# An antibody Fv against a Streptomyces LexA repressor DNA-binding domain-containing protein

The surface covered by the starting binder centres on the C-terminal residues of the target sequence and extends onto neighbouring strands and helices. The target is a LexA repressor DNA-binding domain-containing protein from Streptomyces, and the binder is an antibody Fv. All structures and binding outcomes here are computed predictions, and none is measured.

Target sequence: MRDLTDRQRRILAAIRSHIAKTGDAPTVREIGAAVGLSSSSSVLYQLRQPEEAGILTRSRYRTWSVRWA

Starting Fv: VH: EVQLVESGAEVKKPGASVKVSCKASGYTSTYGTIHWVRQAPGQRLEWMGWIFPKYGLTKYSQKFQDRVTITRDTSASTAYMELSSLRSEDTAIYYCARLEFKSVYTGGQRHVEETWYWGQGTLVTVSS VL: QSALTQPASVSGSPGQSITISCTGTSSDVGYLDFVSWFQQHPGKAPKLMLYDVSNRASGVSSRFSGSKSGNTASLTISGLQAEDEADYYCSSKTSNETRVFGGGTKLTVL

The predicted pose of the binder on its target:
Amino acid sequence: MRDLTDRQRRILAAIRSHIAKTGDAPTVREIGAAVGLSSSSSVLYQLRQPEEAGILTRSRYRTWSVRWA
Amino acid sequence: EVQLVESGAEVKKPGASVKVSCKASGYTSTYGTIHWVRQAPGQRLEWMGWIFPKYGLTKYSQKFQDRVTITRDTSASTAYMELSSLRSEDTAIYYCARLEFKSVYTGGQRHVEETWYWGQGTLVTVSS
Amino acid sequence: QSALTQPASVSGSPGQSITISCTGTSSDVGYLDFVSWFQQHPGKAPKLMLYDVSNRASGVSSRFSGSKSGNTASLTISGLQAEDEADYYCSSKTSNETRVFGGGTKLTVL
């Protein structure tokens, strides 16, 4: 499995920051706003590899969190 | 197979520091994290912190954050936990543990499998 | 950060079912679905039994099952066997990227 891209690393940072600020995992729309991606499909495309690597997870509430703790 | 080997038992005086090493081998994923968990004799498991070696990220238990430092040497596949200002109540077995996640596909459905690999534990005794 | 609340001990006879509870807060047990359960025999490192509330770890018997409602997770062991006698710990991730363990439950098989 290839290493994550710089964009994917920024997405991870945005997810972590959102949780730290709010106590809740962000939605796809919230992630997109934080990293400057205007479409949900663009964000979802970037989330696939981190999710397959097991470092991100989608909740049953369609929010995204890190798994590594 | 994944194996974690910790450094040997330590005897320390109050006020000293201890640094326990945890050498990991046999893993294929670079996305594993190393956790430190201690257990005083007859007591519960107590989480101290983790390190994500690939990115150098750490988090600490609020209880230990002023006294614990977790580091790594990626070229040696080794994590370290240093606990300072030791007290008698710090007498415990200190475990390192590697947490990994793996995508598993069954019948076209994906789920993520969580796996923990534990070191053998390091006894740290703090006595005057 | 306080330990998750578990009963100190539970007991059952061979063949019976028992349930161990694990109560936390909205920032840990109630934060998504990140509850794990560990079994620990004397002198041994913990062994993962369940993760993500209800998923069995590789090689774990189907006699072990898990559930969660609100801020309380439960481990159920059916068909108790002598080798199930051990300490059981729940564990949860928190919304602060930390982890917390429960106080532990000693299971005795009579």
């Amino acid at each position: 499995m290839r290493d994550l891209t710089d964009r994917q690393r920024r997405i991870l940072a945005a997810i972590r920051s959102h949780i730290a600020k709010t106590g809740d995992a962000p939605t796809v729309r919230e992630i997109g706003a934080a990293v400057g991606l205007s479409s949900s499909s663009s964000v979802l495309y970037q989330l696939r590899q981190p999710e397959e690597a097991g470092i991100l997870t989608r909740s049953r509430y369609r929010t995204w969190s890190v798994r590594w703790a | 197979e994944v194996q974690l080997v910790e450094s040997g038992a330590e005897v320390k005086k109050p006020g000293a520091s201890v640094k326990v090493s945890c050498k990991a081998s046999g893993y294929t994923s670079t996305y594993g994290t190393i956790h430190w968990v201690r257990q005083a004799p007859g007591q519960r498991l107590e989480w101290m912190g983790w390190i994500f070696p690939k990115y150098g990220l750490t988090k600490y238990s609020q209880k230990f954050q002023d006294r614990v430092t977790i580091t790594r040497d990626t070229s040696a596949s080794t994590a370290y936990m240093e606990l300072s200002s030791l007290r008698s109540e710090d007498t415990a077995i200190y475990y390192c543990a590697r947490l990994e996640f793996k995508s598993v596909y069954t019948g076209g459905q994906r789920h993520v499998e969580e796996t923990w690999y534990w070191g053998q534990g390091t006894l740290v005794t703090v006595s005057s | 950060q306080s330990a998750l609340t578990q009963p100190a001990s539970v007991s059952g006879s061979p063949g019976q079912s028992i349930t161990i509870s694990c109560t936390g807060t909205s920032s840990d047990v109630g934060y998504l679905d990140f509850v794990s359960w560990f079994q620990q025999h004397p002198g041994k490192a913990p062994k993962l039994m369940l993760y993500d509330v209800s998923n069995r770890a590789s090689g774990v018997s189907s006699r072990f099952s898990g559930s969660k409602s609100g801020n309380t997770a439960s481990l159920t062991i059916s068909g108790l066997q002598a080798e199930d006698e051990a300490d059981y710990y729940c564990s949860s991730k928190t919304s602060n990227e930390t982890r917390v363990f429960g106080g532990g439950t000693k299971l005795t098989v009579l």

Binder residues are marked HC (heavy chain) or LC (light chain) and numbered sequentially along each chain, while unmarked residues belong to the target. Each trial makes replacements in the working design, the best so far, and is compared with it.

## The C-terminal segment and its borders

In trial 1, HC Tyr105 to Arg with LC Asp52 to Gln leaves the predicted hold on the target far looser. LC Asp52 forms a salt bridge with Arg67 that neutral glutamine cannot reproduce, whereas HC Tyr105 only grazes Glu52. The lost charge pair is a plausible cause, but the variant has no reliable pose to inspect. The starting Fv remains the working design.

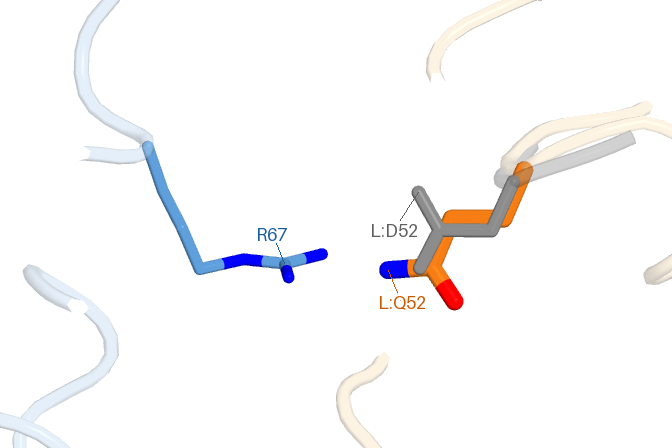
LC Asp52 to Gln beside Arg67, with the old side chain gray, the new one orange and the target blue. In every panel, a dashed line is a polar contact in that particular model; only those that persist from model to model count as bonds in the text.

In trial 2, HC Tyr31 to Gly with LC Glu97 to Tyr makes predicted binding much weaker. HC Tyr31 rests against Ala53 and Ile55, and LC Glu97 lies against Val66 and Arg16, pairing with the latter's charge. The replacements remove a packing ring and an acid at once. Either loss could matter, since the variant cannot be placed with confidence, and neither replacement is kept.

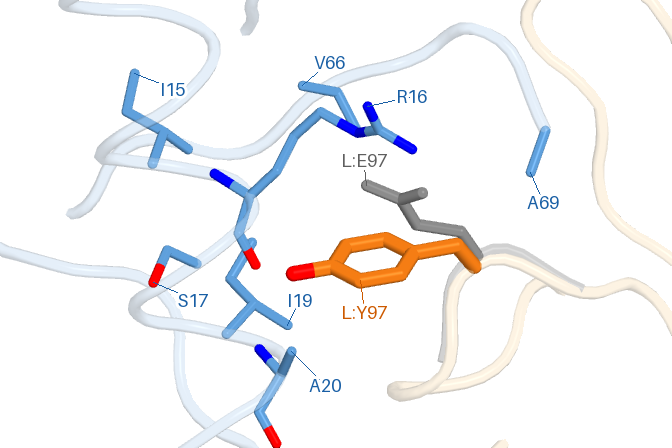
LC Glu97 to Tyr near Arg16 and Val66, with the variant laid onto the earlier pose.

Trial 3 combines HC His35 to Tyr, HC Leu57 to Asp, LC Asp52 to Glu and LC Arg99 to Trp, and the computed binding call is a large loss. In the working design, HC His35 touches Ala69, LC Arg99 hydrogen-bonds to the Ala69 backbone, HC Leu57 meets Trp68 and LC Asp52 pairs with Arg67. Larger rings may crowd the chain end, and aspartate is a poor substitute for a nonpolar contact. No dependable pose emerges, and the set is dropped.

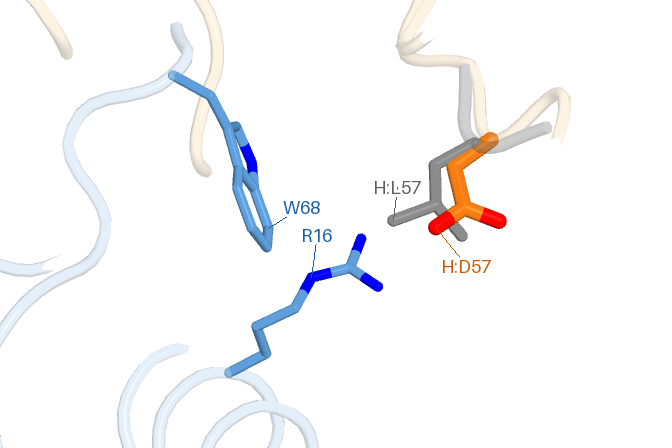
HC Leu57 to Asp near Arg16 and Trp68, with the variant laid onto the earlier pose.

In trial 4, LC Tyr31 to Phe with LC Arg99 to Glu leaves the modelled hold far looser. Phenylalanine lacks the hydroxyl available for bonding to Ser65, and glutamate cannot donate a hydrogen bond to the Ala69 backbone. An acid may also be repelled by the target's C terminus, although the variant's placement is too uncertain to tell. Both are discarded.

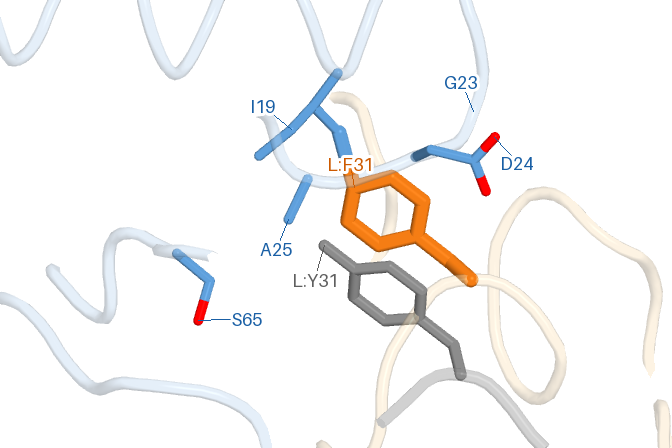
LC Tyr31 to Phe with Asp24, Ala25 and Ser65.

In trial 5, HC Thr33 to Asn, HC Phe52 to Met, HC Tyr55 to Asn and HC Phe101 to Gly together make predicted binding weaker. The binder adopts a different pose. HC Asn33 loses threonine's hold on Trp68, HC Met52 touches Ala20 as well as Trp68, and HC Asn55 gives up a faint contact with Leu4. HC Gly101 trades packing against Gly54 and Arg67 for a backbone hydrogen bond with Lys21. The new contacts apparently fail to compensate, and the working design stands.

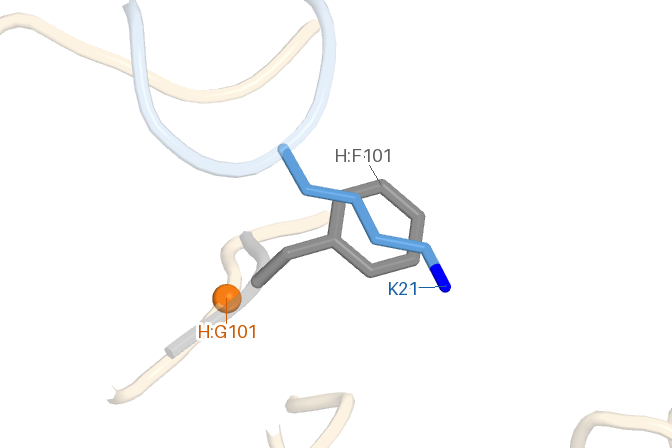
HC Phe101 to Gly beside Lys21, with the old binder laid onto the new pose.

## The N-terminal helix and the strand edge

For trial 6, HC Thr30 to Lys with HC Leu57 to Trp, the predicted result is a gain. HC Thr30 has no steady partner, whereas HC Lys30 forms a salt bridge with Asp3 and bonds to the Met1 backbone. HC Trp57 keeps leucine's contact with Trp68, and its broad ring also reaches Leu12 and Arg16 on the helix. HC His35 and HC Leu99 gain contacts with Trp68 too. Both replacements may contribute, and both are carried forward.

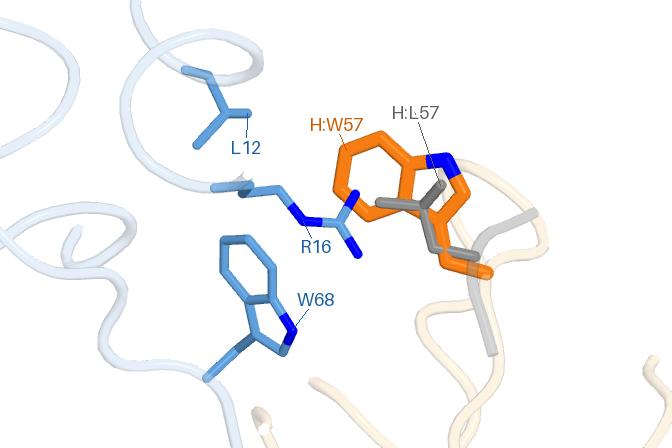
HC Leu57 to Trp among Leu12, Arg16 and Trp68.

In trial 7, HC Tyr105 to Phe with LC Leu32 to Val loosens the predicted hold. Without the hydroxyl, HC Phe105 loses a marginal contact with Glu52, and the shorter LC Val32 only brushes Ser59, where leucine packs. LC Glu97 also leaves Val66. Reduced reach at both sites may explain the loss, and neither replacement is retained.

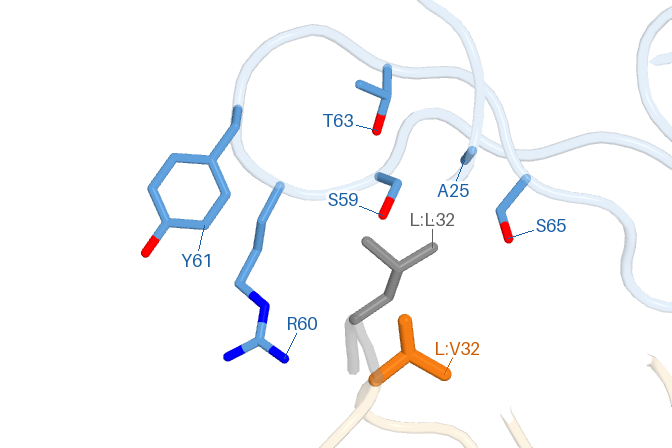
LC Leu32 to Val near Ser59, Arg60 and Tyr61.

In trial 8, HC Trp57 to Leu with LC Ser95 to Arg makes computed binding weaker. LC Arg95 keeps serine's contact with Gly23 and adds a hydrogen bond to its backbone and a salt bridge with Asp24. HC Leu57, however, loses Leu12 and scarcely reaches Arg16 or Trp68. Losing the large ring probably outweighs the new polar contacts, and the pair is set aside.

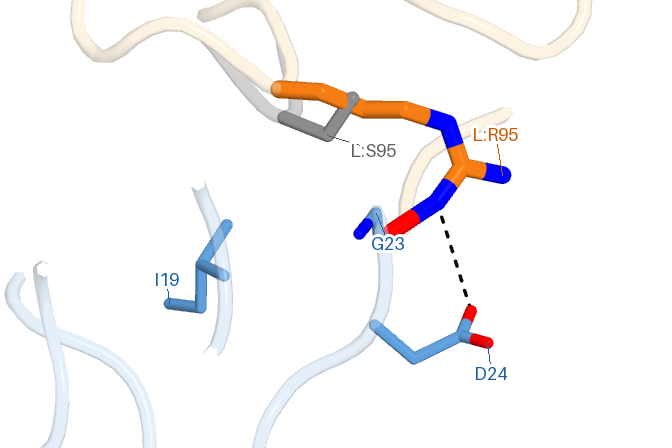
LC Ser95 to Arg with Ile19, Gly23 and Asp24.

## The backbone from Val66 to Ala69

The computed call for trial 9, HC Thr33 to Ile with LC Lys93 to Leu, is a loss. Packing persists at both positions, but HC Ile33 loses the hydrogen bond to the Trp68 backbone, and LC Leu93 loses those to Val66 and Arg67. This stretch of backbone seems to need polar partners, since covering it with hydrocarbon can leave its bonding groups unsatisfied. The working design is unchanged.

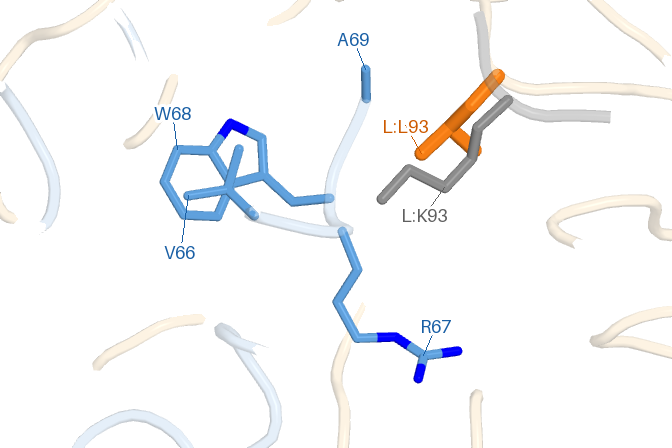
LC Lys93 to Leu beside Val66, Arg67, Trp68 and Ala69.

In trial 10, LC Asp33 to Pro with LC Lys93 to Gln leaves the predicted hold tighter. LC Gln93 keeps lysine's packing and its bond to the Arg67 backbone, though not the bond to Val66. LC Pro33 gives up a salt bridge with Arg60, while HC Tyr31 gains contacts with Leu4. The contacts do not readily explain the gain. Proline may stiffen its loop, or a neutral donor may suit the vicinity of Arg67 better than a cation. Both enter the working design.

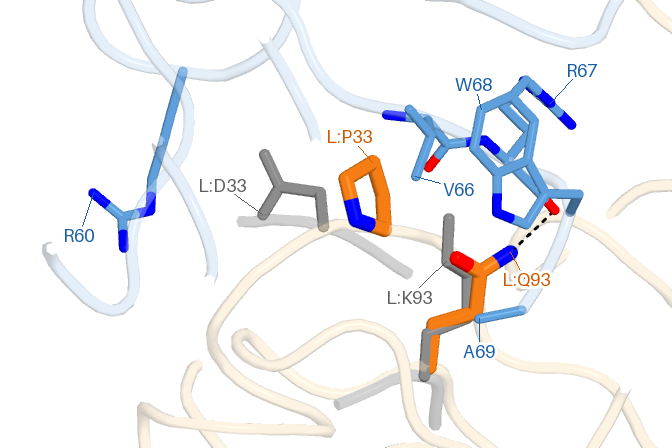
LC Lys93 to Gln and LC Asp33 to Pro with Arg60 and Val66 through Ala69.

## The helix face and the Asp24 loop

In trial 11, HC Tyr55 to Asn with LC Asn96 to Gly makes predicted binding far weaker. HC Tyr55 now lies against Arg9, a contact that a small amide may not sustain. LC Asn96 only skims Ile19 and Gly23, but glycine could make its loop more flexible. Without a trustworthy pose both explanations are tentative, and the pair is dropped.

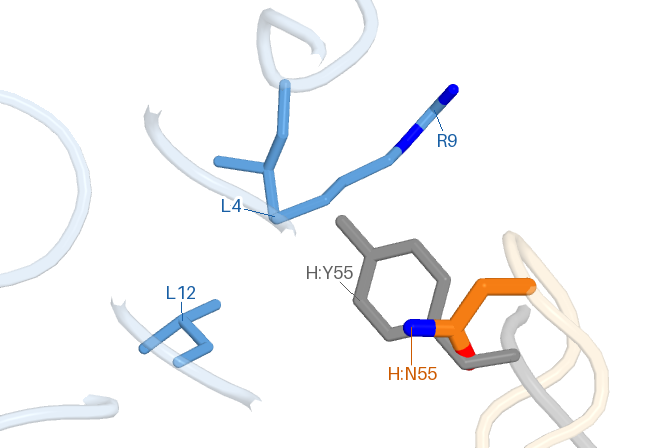
HC Tyr55 to Asn near Leu4, Arg9 and Leu12.

Trial 12 combines HC Thr33 to Ile, HC Trp57 to Leu, HC Arg110 to Lys and LC Tyr31 to Ser, and the prediction is a large loss. In the working design, HC Thr33 bonds to the Trp68 backbone, HC Trp57 spans the helix and Trp68, HC Arg110 engages Glu51 and Glu52, and LC Tyr31 bonds to Asp24. Removing a hydroxyl and shortening the other side chains plausibly weakens several anchors at once. The variant finds no convincing pose and is not kept.

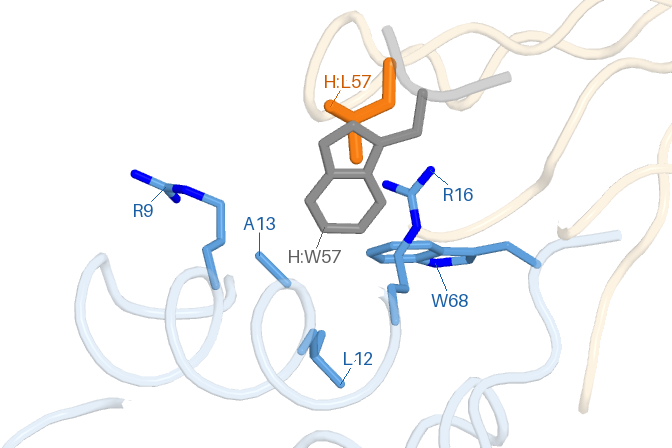
HC Trp57 to Leu with Arg9, Leu12, Ala13, Arg16 and Trp68.

In trial 13, LC Tyr31 to Glu with LC Gln93 to Leu leaves the modelled hold much looser. Where tyrosine packs against and bonds to Asp24, LC Glu31 brings a like charge close. LC Leu93 still touches Arg67 and Ala69 but, as in trial 9, makes no hydrogen bond to the backbone. Repulsion and the missing bond probably both count, and neither replacement is adopted.

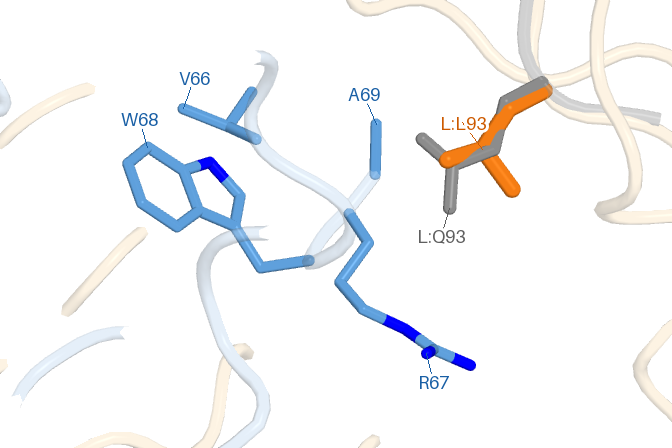
LC Gln93 to Leu beside Val66 through Ala69.

In trial 14, HC Tyr55 to Glu with LC Tyr31 to Gln makes computed binding far weaker. HC Glu55 stays against Arg9 and adds a salt bridge, but LC Gln31 loses Asp24 altogether. HC His35 and HC Phe52 also lose their contacts with Trp68, although LC Glu97 picks some up. The new charge pair apparently cannot make up for removing both tyrosines, which stay in the working design.

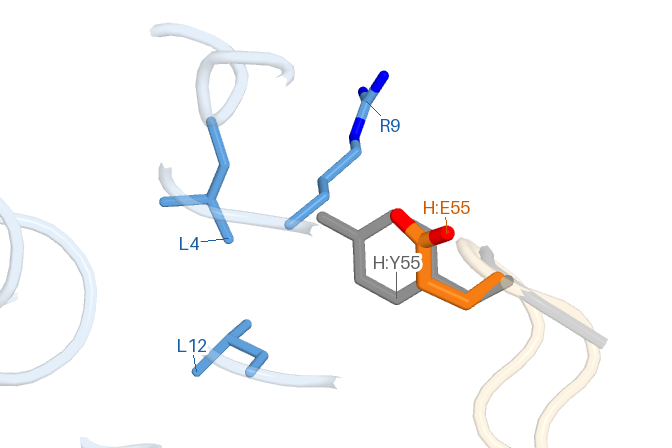
HC Tyr55 to Glu near Leu4, Arg9 and Leu12.

## The acidic flanks at Glu52 and Asp24

For trial 15, HC Val112 to Ile with LC Ser95 to Asp, the computed call is a large loss. HC Ile112 meets Gly54 and Arg67 just as valine does. LC Asp95 keeps a slight contact with Ile19 but not Gly23, LC Tyr31 loses its bond to Asp24, and the LC Gln93 bond shifts from Arg67 to Val66. An added acid near Asp24 may be responsible, though it is not tested alone. Both are discarded.

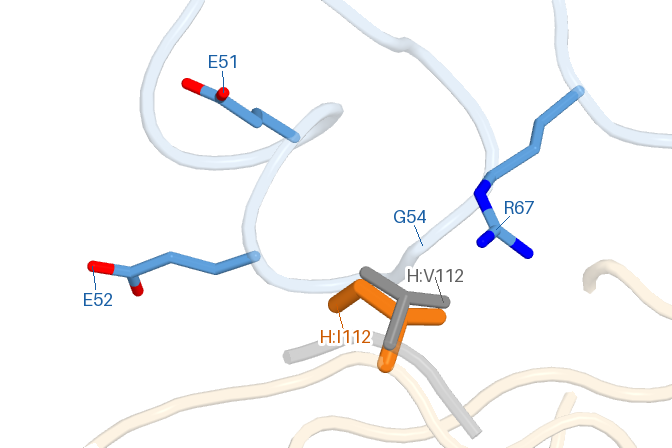
HC Val112 to Ile with Glu51, Glu52, Gly54 and Arg67.

In trial 16, HC Ile34 to Thr, HC Ser103 to Thr, HC Gln109 to Arg and LC Ser95 to Arg together tighten the predicted hold. HC Thr103 keeps serine's bond to the Glu52 backbone and adds packing, presumably through its methyl group. LC Arg95 again bonds to Gly23 and pairs with Asp24, this time with HC Trp57 present. The other two positions have no steady target contact before or after. Credit cannot be divided, and all four are carried forward.

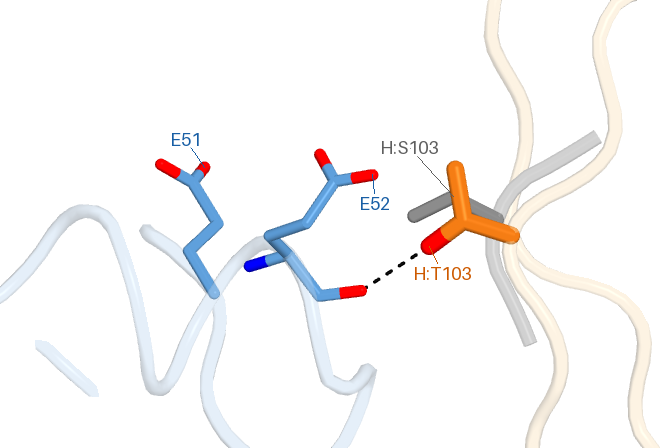
HC Ser103 to Thr beside Glu51 and Glu52.

In trial 17, HC Arg110 to Ile with LC Leu32 to Met makes predicted binding much weaker. HC Ile110 touches Glu52 but lacks arginine's salt bridge to it and the hydrogen bond to the Glu51 backbone. LC Met32 rests on Ser59 as leucine does, so the lost arginine is the likelier cause. Neither is kept.

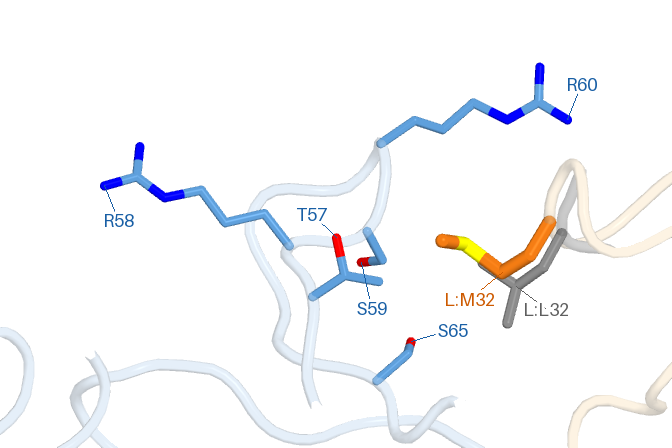
LC Leu32 to Met near Thr57, Ser59 and Ser65.

## The interface as a whole

The best design is that of trial 16, predicted to bind far better than the start and with a confidently modelled interface. It carries HC Lys30, HC Thr34, HC Trp57, HC Thr103, HC Arg109, LC Pro33, LC Gln93 and LC Arg95.

Final Fv: VH: EVQLVESGAEVKKPGASVKVSCKASGYTSKYGTTHWVRQAPGQRLEWMGWIFPKYGWTKYSQKFQDRVTITRDTSASTAYMELSSLRSEDTAIYYCARLEFKTVYTGGRRHVEETWYWGQGTLVTVSS VL: QSALTQPASVSGSPGQSITISCTGTSSDVGYLPFVSWFQQHPGKAPKLMLYDVSNRASGVSSRFSGSKSGNTASLTISGLQAEDEADYYCSSQTRNETRVFGGGTKLTVL

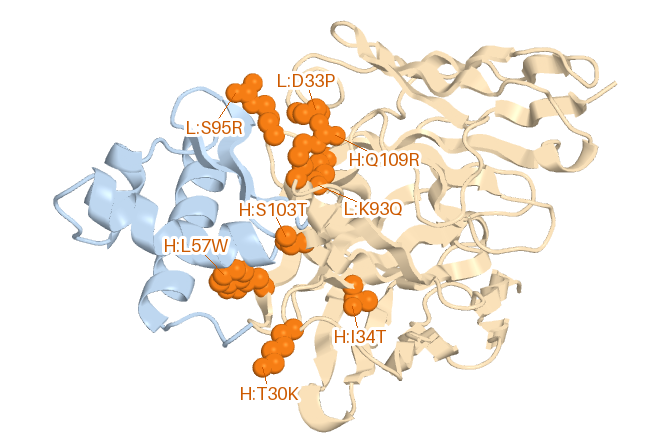
The whole final complex, with the target pale blue, the binder pale orange and side chains that differ from the start as orange spheres.

The predictions favor a binder that surrounds Trp68 with aromatic rings at HC Trp50, HC Phe52, HC Trp57 and HC Phe101, with HC Trp57 large enough to reach the N-terminal helix. They also favor hydrogen-bonding partners for the backbone from Arg67 to Ala69, supplied by HC Thr33, HC His35, LC Gln93 and LC Arg99.

Around this core, the favored charges complement the target: HC Lys30 and HC Lys54 at Asp3, LC Arg95 at Asp24, HC Arg110 at Glu52, LC Asp52 at Arg67 and LC Glu97 at Arg16. HC Tyr31 and HC Tyr55 add packing, and LC Tyr31 bonds to the Asp24 loop.

Because every trial changes several residues, single-position preferences remain inferences. Taken together, the predictions disfavor acids near Asp24, nonpolar replacements for side chains that bond to the target backbone, and giving up aromatic contacts, even when a new salt bridge comes with the exchange.